Client: The target is a DUF4183 domain-containing protein from the Bacillus cereus group. Its site mixes greasy side chains with charges and exposed backbone. How does a helical minibinder cover the former while satisfying the latter?

Target sequence: MKKRNIQHINNASHLQSIGPTFPPFVTPHPRILKSDNLIYFALGNGKKMVFTNSDAIPQLSTSKILSSQEYSYANLFINGFLQPTVLYTIEKGCLILLTNEAPSVNVPVMLQFIVNYI

Starting binder: DDIYDRFRRLKRQFMRLLRRFRRAKRRGDDDDDERIARLLRDLQKILRRFAKAIARAVDEIGLDDEEVDYFSKMLLSMQRAKQRVLSSQ

The two are predicted to dock like this:
Amino acid sequence: MKKRNIQHINNASHLQSIGPTFPPFVTPHPRILKSDNLIYFALGNGKKMVFTNSDAIPQLSTSKILSSQEYSYANLFINGFLQPTVLYTIEKGCLILLTNEAPSVNVPVMLQFIVNYI
Amino acid sequence: DDIYDRFRRLKRQFMRLLRRFRRAKRRGDDDDDERIARLLRDLQKILRRFAKAIARAVDEIGLDDEEVDYFSKMLLSMQRAKQRVLSSQ
């Protein structure tokens, strides 16, 4: 039975550059992503721990309370102070505070939703 | 009312767990910090379940202002009870 030796001539294609010729590393230029900055704005009344879309001040709001599938991340500000995420829950149409006290009368309660597009 | 019964059951579960935590603190048992941490995590889980149930009620059936005020009061009551236990000697 004849046995054929198959010669693997896989290196011929790079003989002119067989040494370690590396292309320069090309660092990508940074891109600026388009983002929306959406605001739900309401006021405390000293008692409210559950905020809904009906609590929005329409002249200051550009958004309803979004679900987690509708934003990239969210921030809650009470009286201008950023709140830790353990102190609240955001669900569709609903912000529930888990703080020890409700925001006082006329204290700003502001949700910022950042929506990043790819 | 069926919806209010669910929330009352969640509040009872929270208060039972809070009482167990208080009794453990009063014994001066520091048998392990992990048990205390588990109890606190379980309290937080119940609070989040309560919050999610409120949000579901808002979305699916709608709540009027009186109902929203009722749930705000329940949340404040649970949080104040927790704070009293955490701050007690």

Consultant: With two helices. Helix 2 lies across the target's strands, touching V50, T89 and I96, while helix 3 meets the loops around target M49 and N100. All structures and outcomes here come from computation, with no assay behind them.

Client: Is K52R+D59E+Q83D, written K52->R+D59->E+Q83->D, predicted to bind better than the start?

Consultant: No, about equally. Binder positions 52 and 59 only graze the target either way. Losing position 83's hydrogen bond to target N100 and binder R80's salt bridge to target E101 may be offset by new helix 3 packing.

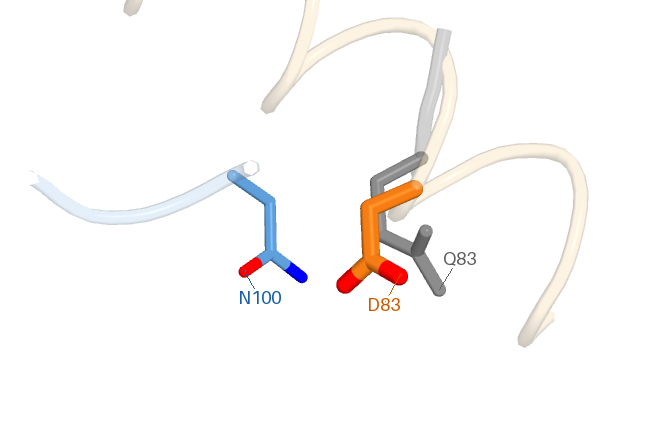
Q83->D beside target N100, with the old side chain gray, the new one orange and target residues blue. In every panel, a dashed line is a polar contact in that particular model; the discussion ignores those that don't recur across predictions.

Client: Where does R48->K+F71->V land relative to the start?

Consultant: Above it in predicted binding, so it becomes the working design. Binder K48 keeps hydrogen bonds to target T89 and the Y88 backbone, drops the one to T85, and packs against L98. Binder L47 and I54 gain hydrophobic contacts, while position 71 still just brushes target V50. Neither mutation can take sole credit.

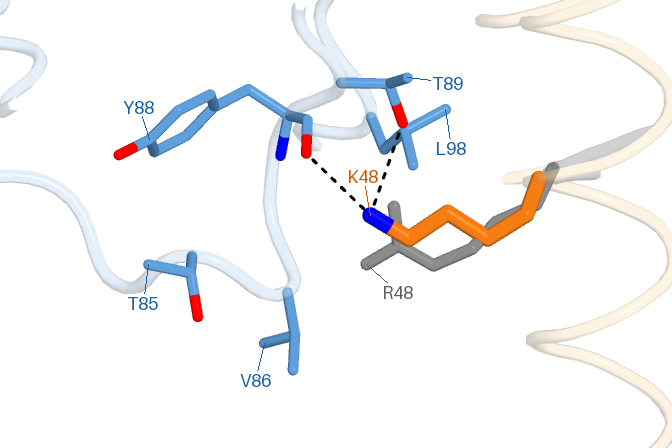
R48->K with target T85, V86, Y88, T89 and L98.

Client: What's the outcome of K48->R+K52->R+V71->Y?

Consultant: A large predicted reduction. Binder R48 adds backbone hydrogen bonds and R52 keeps a salt bridge to target E91, but binder L47, A51 and I54 each lose a packing contact. Y71 has no steady contact; its bulk might shift the helices.

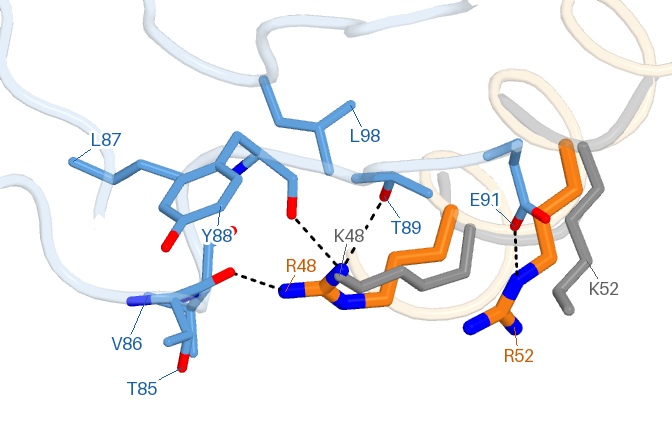
K48->R and K52->R with target T85 through T89, E91 and L98.

Client: Claim: A53->N+D59->E+Q79->V beats the working design. Agree?

Consultant: Agree, it is predicted to bind better, and all three mutations carry forward. Binder V79 trades glutamine's hydrogen bond to the target L98 backbone for packing across L98, T99 and N100. A compact hydrophobic group plausibly suits that loop. Positions 53 and 59 make no steady contact, though they could help indirectly.

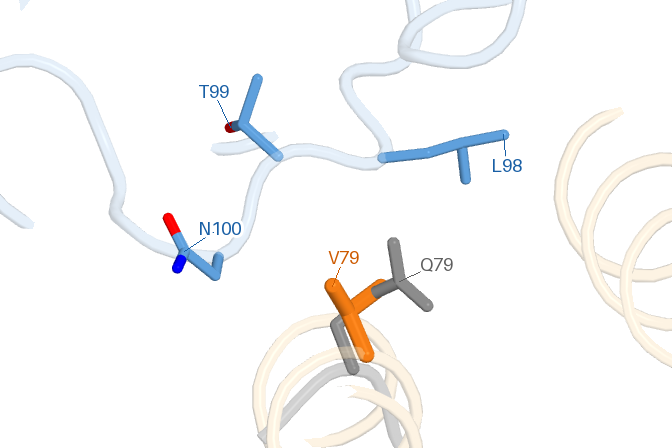
Q79->V with target L98, T99 and N100.

Client: Where does K11->R+K48->R+Q83->D land?

Consultant: On par in the predictions. Binder R48 loosens lysine's hold on target T85, Y88 and T89, while D83 gains a hydrogen bond to target N100, perhaps compensating. Position 11 is off the interface.

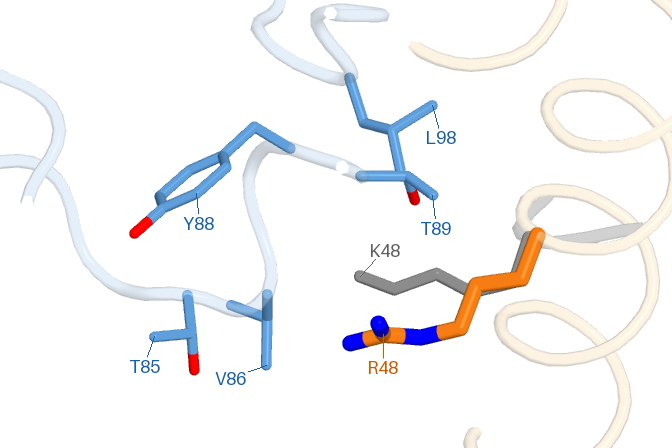
K48->R with target T85, V86, Y88, T89 and L98.

Client: What comes of K52->R+E67->V?

Consultant: No meaningful predicted shift. Either positive side chain at binder 52 scarcely reaches target E91, and position 67 has no steady contact.

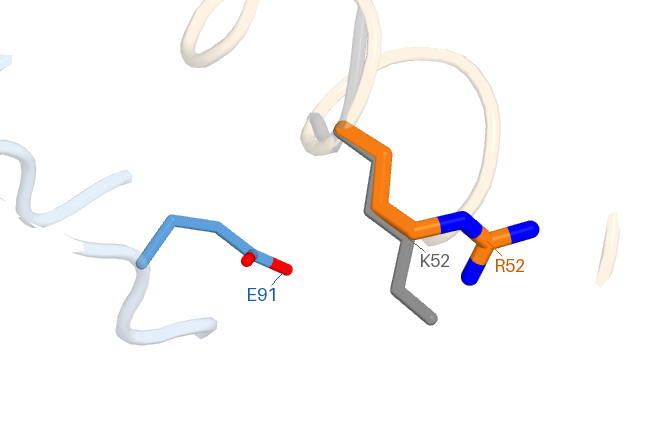
K52->R beside target E91.

Client: Is I36->V+K48->R+Q83->D the better binder?

Consultant: No, it is modelled as about equal. Binder R48 retains only the hydrogen bond to target T89, D83 again bonds to target N100, and position 36 stays clear of the target.

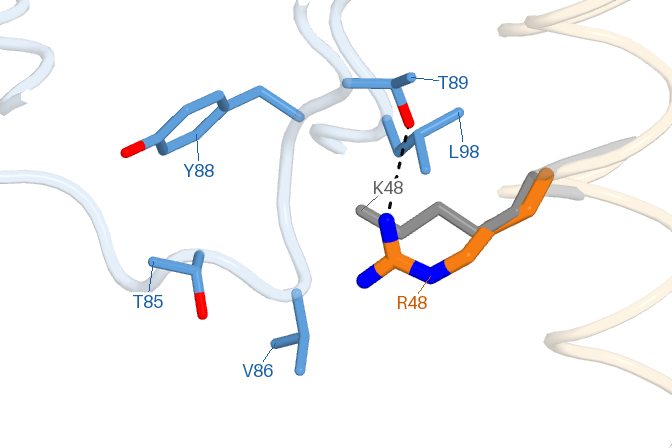
K48->R with target T85, V86, Y88, T89 and L98.

Client: Where does I54->Y+V71->I fall?

Consultant: Far below the working design in predicted binding. Binder Y54 touches target V50 and I96 as isoleucine does, but contacts with target K48, T52 and L98 are lost as others form. Position 71 loses its faint touch. Extra bulk at either position may unsettle the fit.

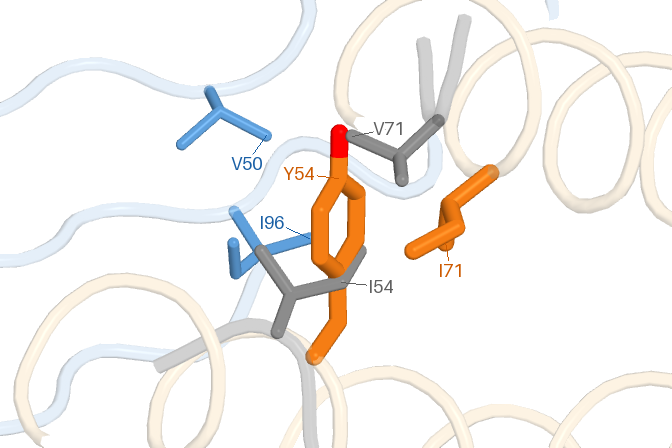
I54->Y and V71->I with target V50 and I96.

Client: What's the effect of A51->G+V58->A?

Consultant: Little predicted change. Binder 51 gives up most of its packing on target T89 and I96, and 58 leaves target T52 and C94. Binder L75 picks up target I96, but the contacts don't fully explain this tolerance.

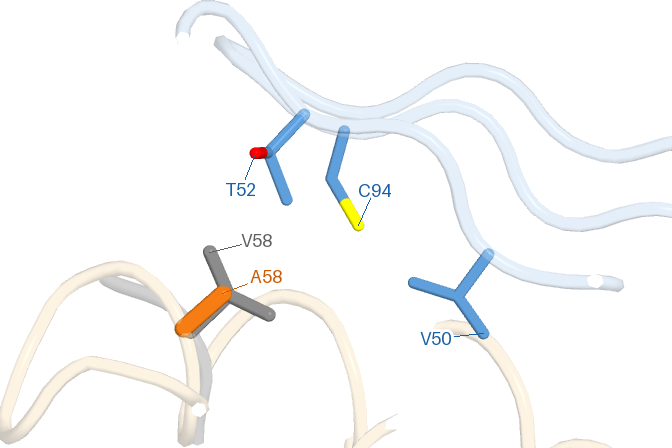
V58->A with target V50, T52 and C94.

Client: Claim: V58->P+L75->I+L76->D improves binding.

Consultant: Disagree; it is predicted to be far worse, and no reliable pose emerges. Proline could disrupt helix 2, while aspartate puts negative charge where binder L76 rests on target M49, N100 and E101. L75->I may contribute too.

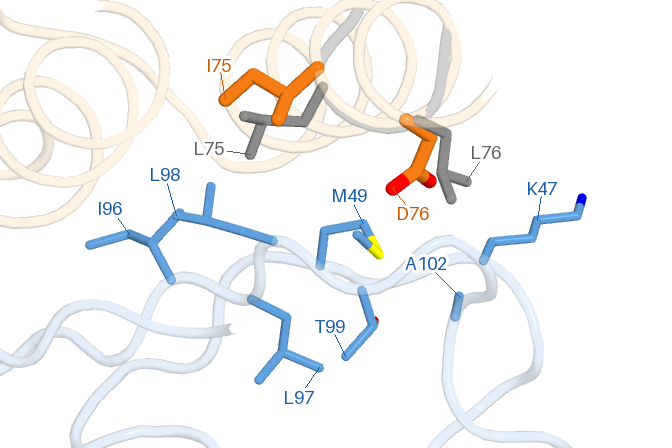
L76->D and L75->I, overlaid on the earlier design's pose, with target K47, M49, I96 through T99 and A102.

Client: Where does R8->G+S72->N land?

Consultant: Far below, by prediction. Binder N72 keeps serine's packing on target K48 and M49 and its bond to the M49 backbone, even adding one to V50, so contacts don't explain the drop. Asparagine may fit awkwardly, or glycine may destabilize helix 1, away from the interface.

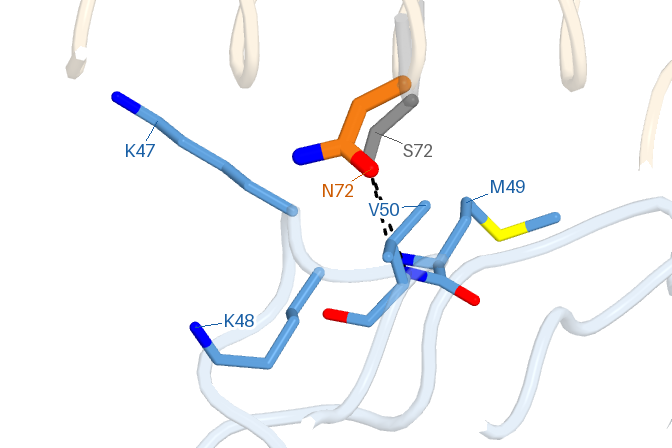
S72->N with target K47, K48, M49 and V50.

Client: What results from A55->R+D69->E+L75->N?

Consultant: A steep predicted reduction, with the binder's placement uncertain. Binder A55 sits against target E91 and C94, where arginine may lack room. N75 puts a polar group near greasy target M49, I96 and L98, while D69 only skims target K47. Blame can't be assigned to one mutation.

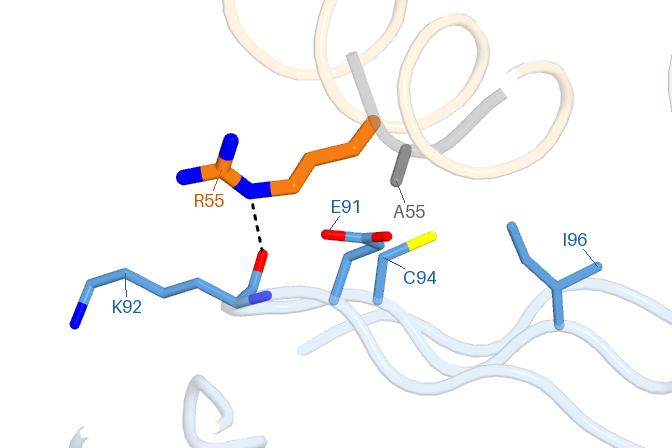
A55->R with target E91, K92, C94 and I96.

Client: Does A51->G+S72->N outperform the working design?

Consultant: No, its predicted binding is much worse. Binder N72 bonds to the backbone of target K47, M49 and V50, yet binder V58 comes off target T52 and C94, and G51 loses packing. Since G51 is tolerated alongside A58 and both N72 designs suffer, asparagine is the likelier cause.

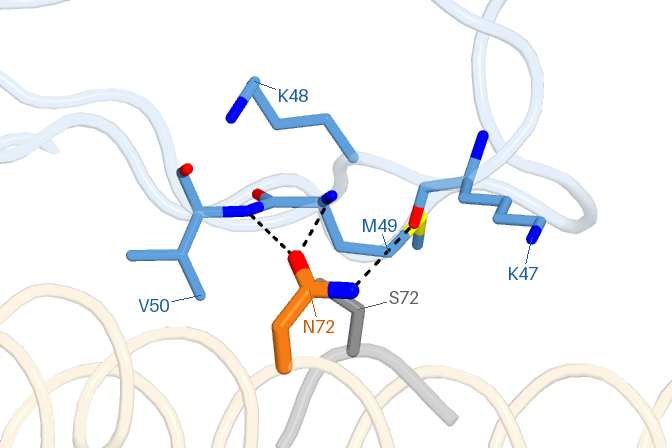
S72->N with target K47, K48, M49 and V50.

Client: Where does L47->A+S72->I+L76->I stand?

Consultant: Far lower in the predictions, without a trustworthy pose. Alanine shortens binder 47's reach to target L98. Isoleucine at 72 removes a hydroxyl and adds bulk near the target M49 backbone, and at 76 it changes the shape meeting M49. Any could matter.

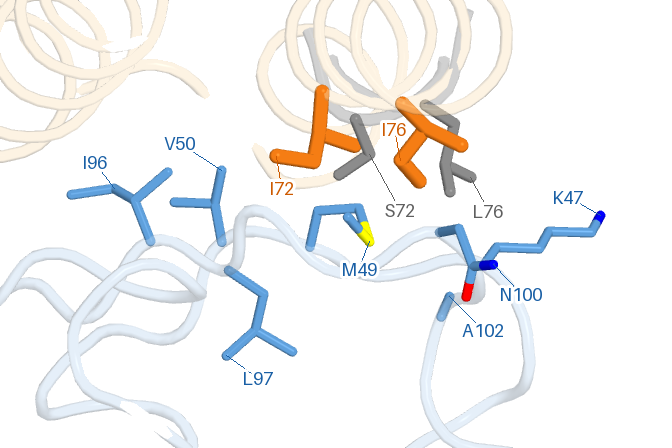
S72->I and L76->I, overlaid on the earlier design's pose, with target K47, M49, V50, I96, L97, N100 and A102.

Client: What's the outcome of Q44->E+K52->R+Y70->R?

Consultant: No real predicted shift. Binder 44 loses its hydrogen bond to the target V86 backbone, which therefore seems dispensable. R52 still hardly reaches target E91, and position 70 makes no steady contact.

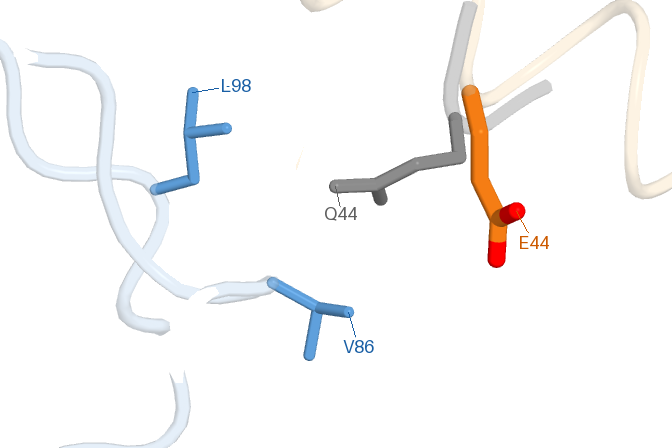
Q44->E with target V86 and L98.

Client: Claim: K48->R+S72->A+L76->A binds better.

Consultant: Disagree; it is computed to bind far worse. Binder A72 loses serine's hydrogen bond to target M49, and A76 loses leucine's packing altogether. R48 keeps its hydrogen bonds, though it leaves target L98. Because R48 is tolerated in other designs, the alanines are the stronger suspects.

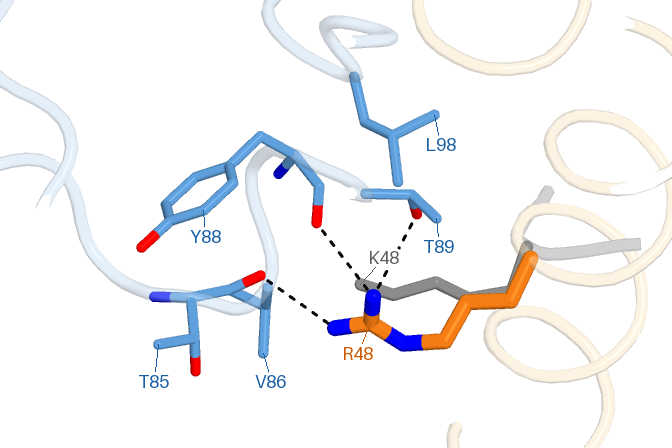
K48->R with target T85, V86, Y88, T89 and L98.

Client: Where does A51->Y+V68->L+V71->A land?

Consultant: Level in predicted binding. Binder Y51 extends its packing to target L98, L68 settles on target V50 and T52, and A71 still only brushes V50. Lost hydrogen bonds to target T85 and V86 may cancel the gains.

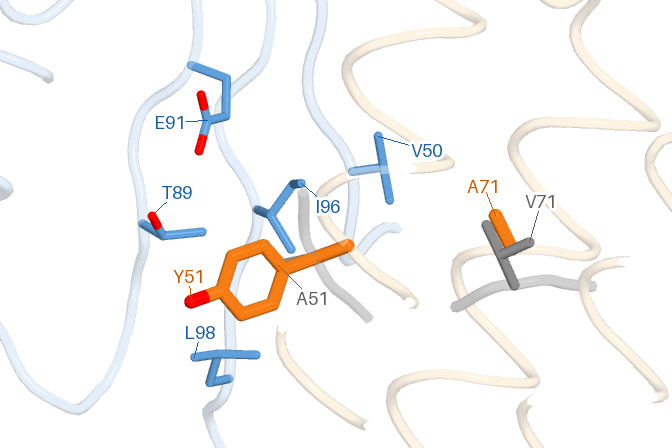
A51->Y and V71->A with target V50, T89, E91, I96 and L98.

Client: Which design is best overall?

Consultant: The one carrying R48->K+A53->N+D59->E+F71->V+Q79->V, which is predicted to bind better than the start, with a confidently modelled interface.

Final binder: DDIYDRFRRLKRQFMRLLRRFRRAKRRGDDDDDERIARLLRDLQKILKRFAKNIARAVEEIGLDDEEVDYVSKMLLSMVRAKQRVLSSQ

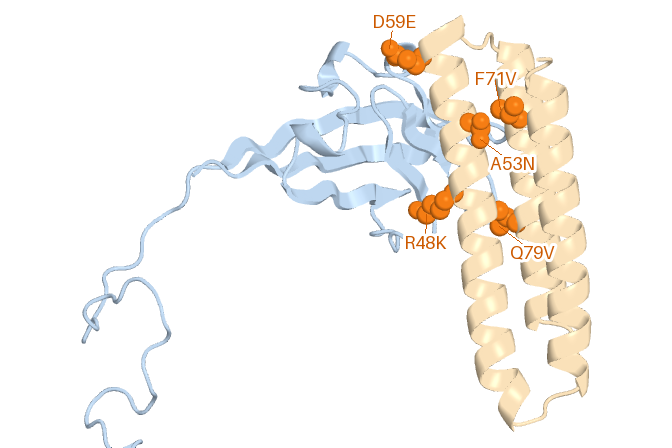
The whole final complex, target pale blue and binder pale orange, with side chains that differ from the start as orange spheres.

Client: So what does this target want?

Consultant: On binder helix 3, the predictions favor small, hydrogen-bonding S72 against the target M49 backbone, hydrophobic L76 on M49, and compact V79 along target L98 to N100. Every design replacing S72, L75 or L76 fares far worse, though always with other mutations present.

On helix 2, they favor binder K48 bonding to target T89 and nearby backbone, with arginine sometimes tolerated, plus aliphatic L47 and I54 covering target L98, V50 and I96, and small A55 beside target C94. Binder positions 44, 51, 52 and 83 look forgiving.

The predictions argue against asparagine at binder 72 and, more tentatively, against bulk at 54, 55 or 71, proline at 58, and polar groups at 75 or 76. Extra hydrogen bonds alone bring no dependable gain in predicted binding; the fit of both helices seems to matter more.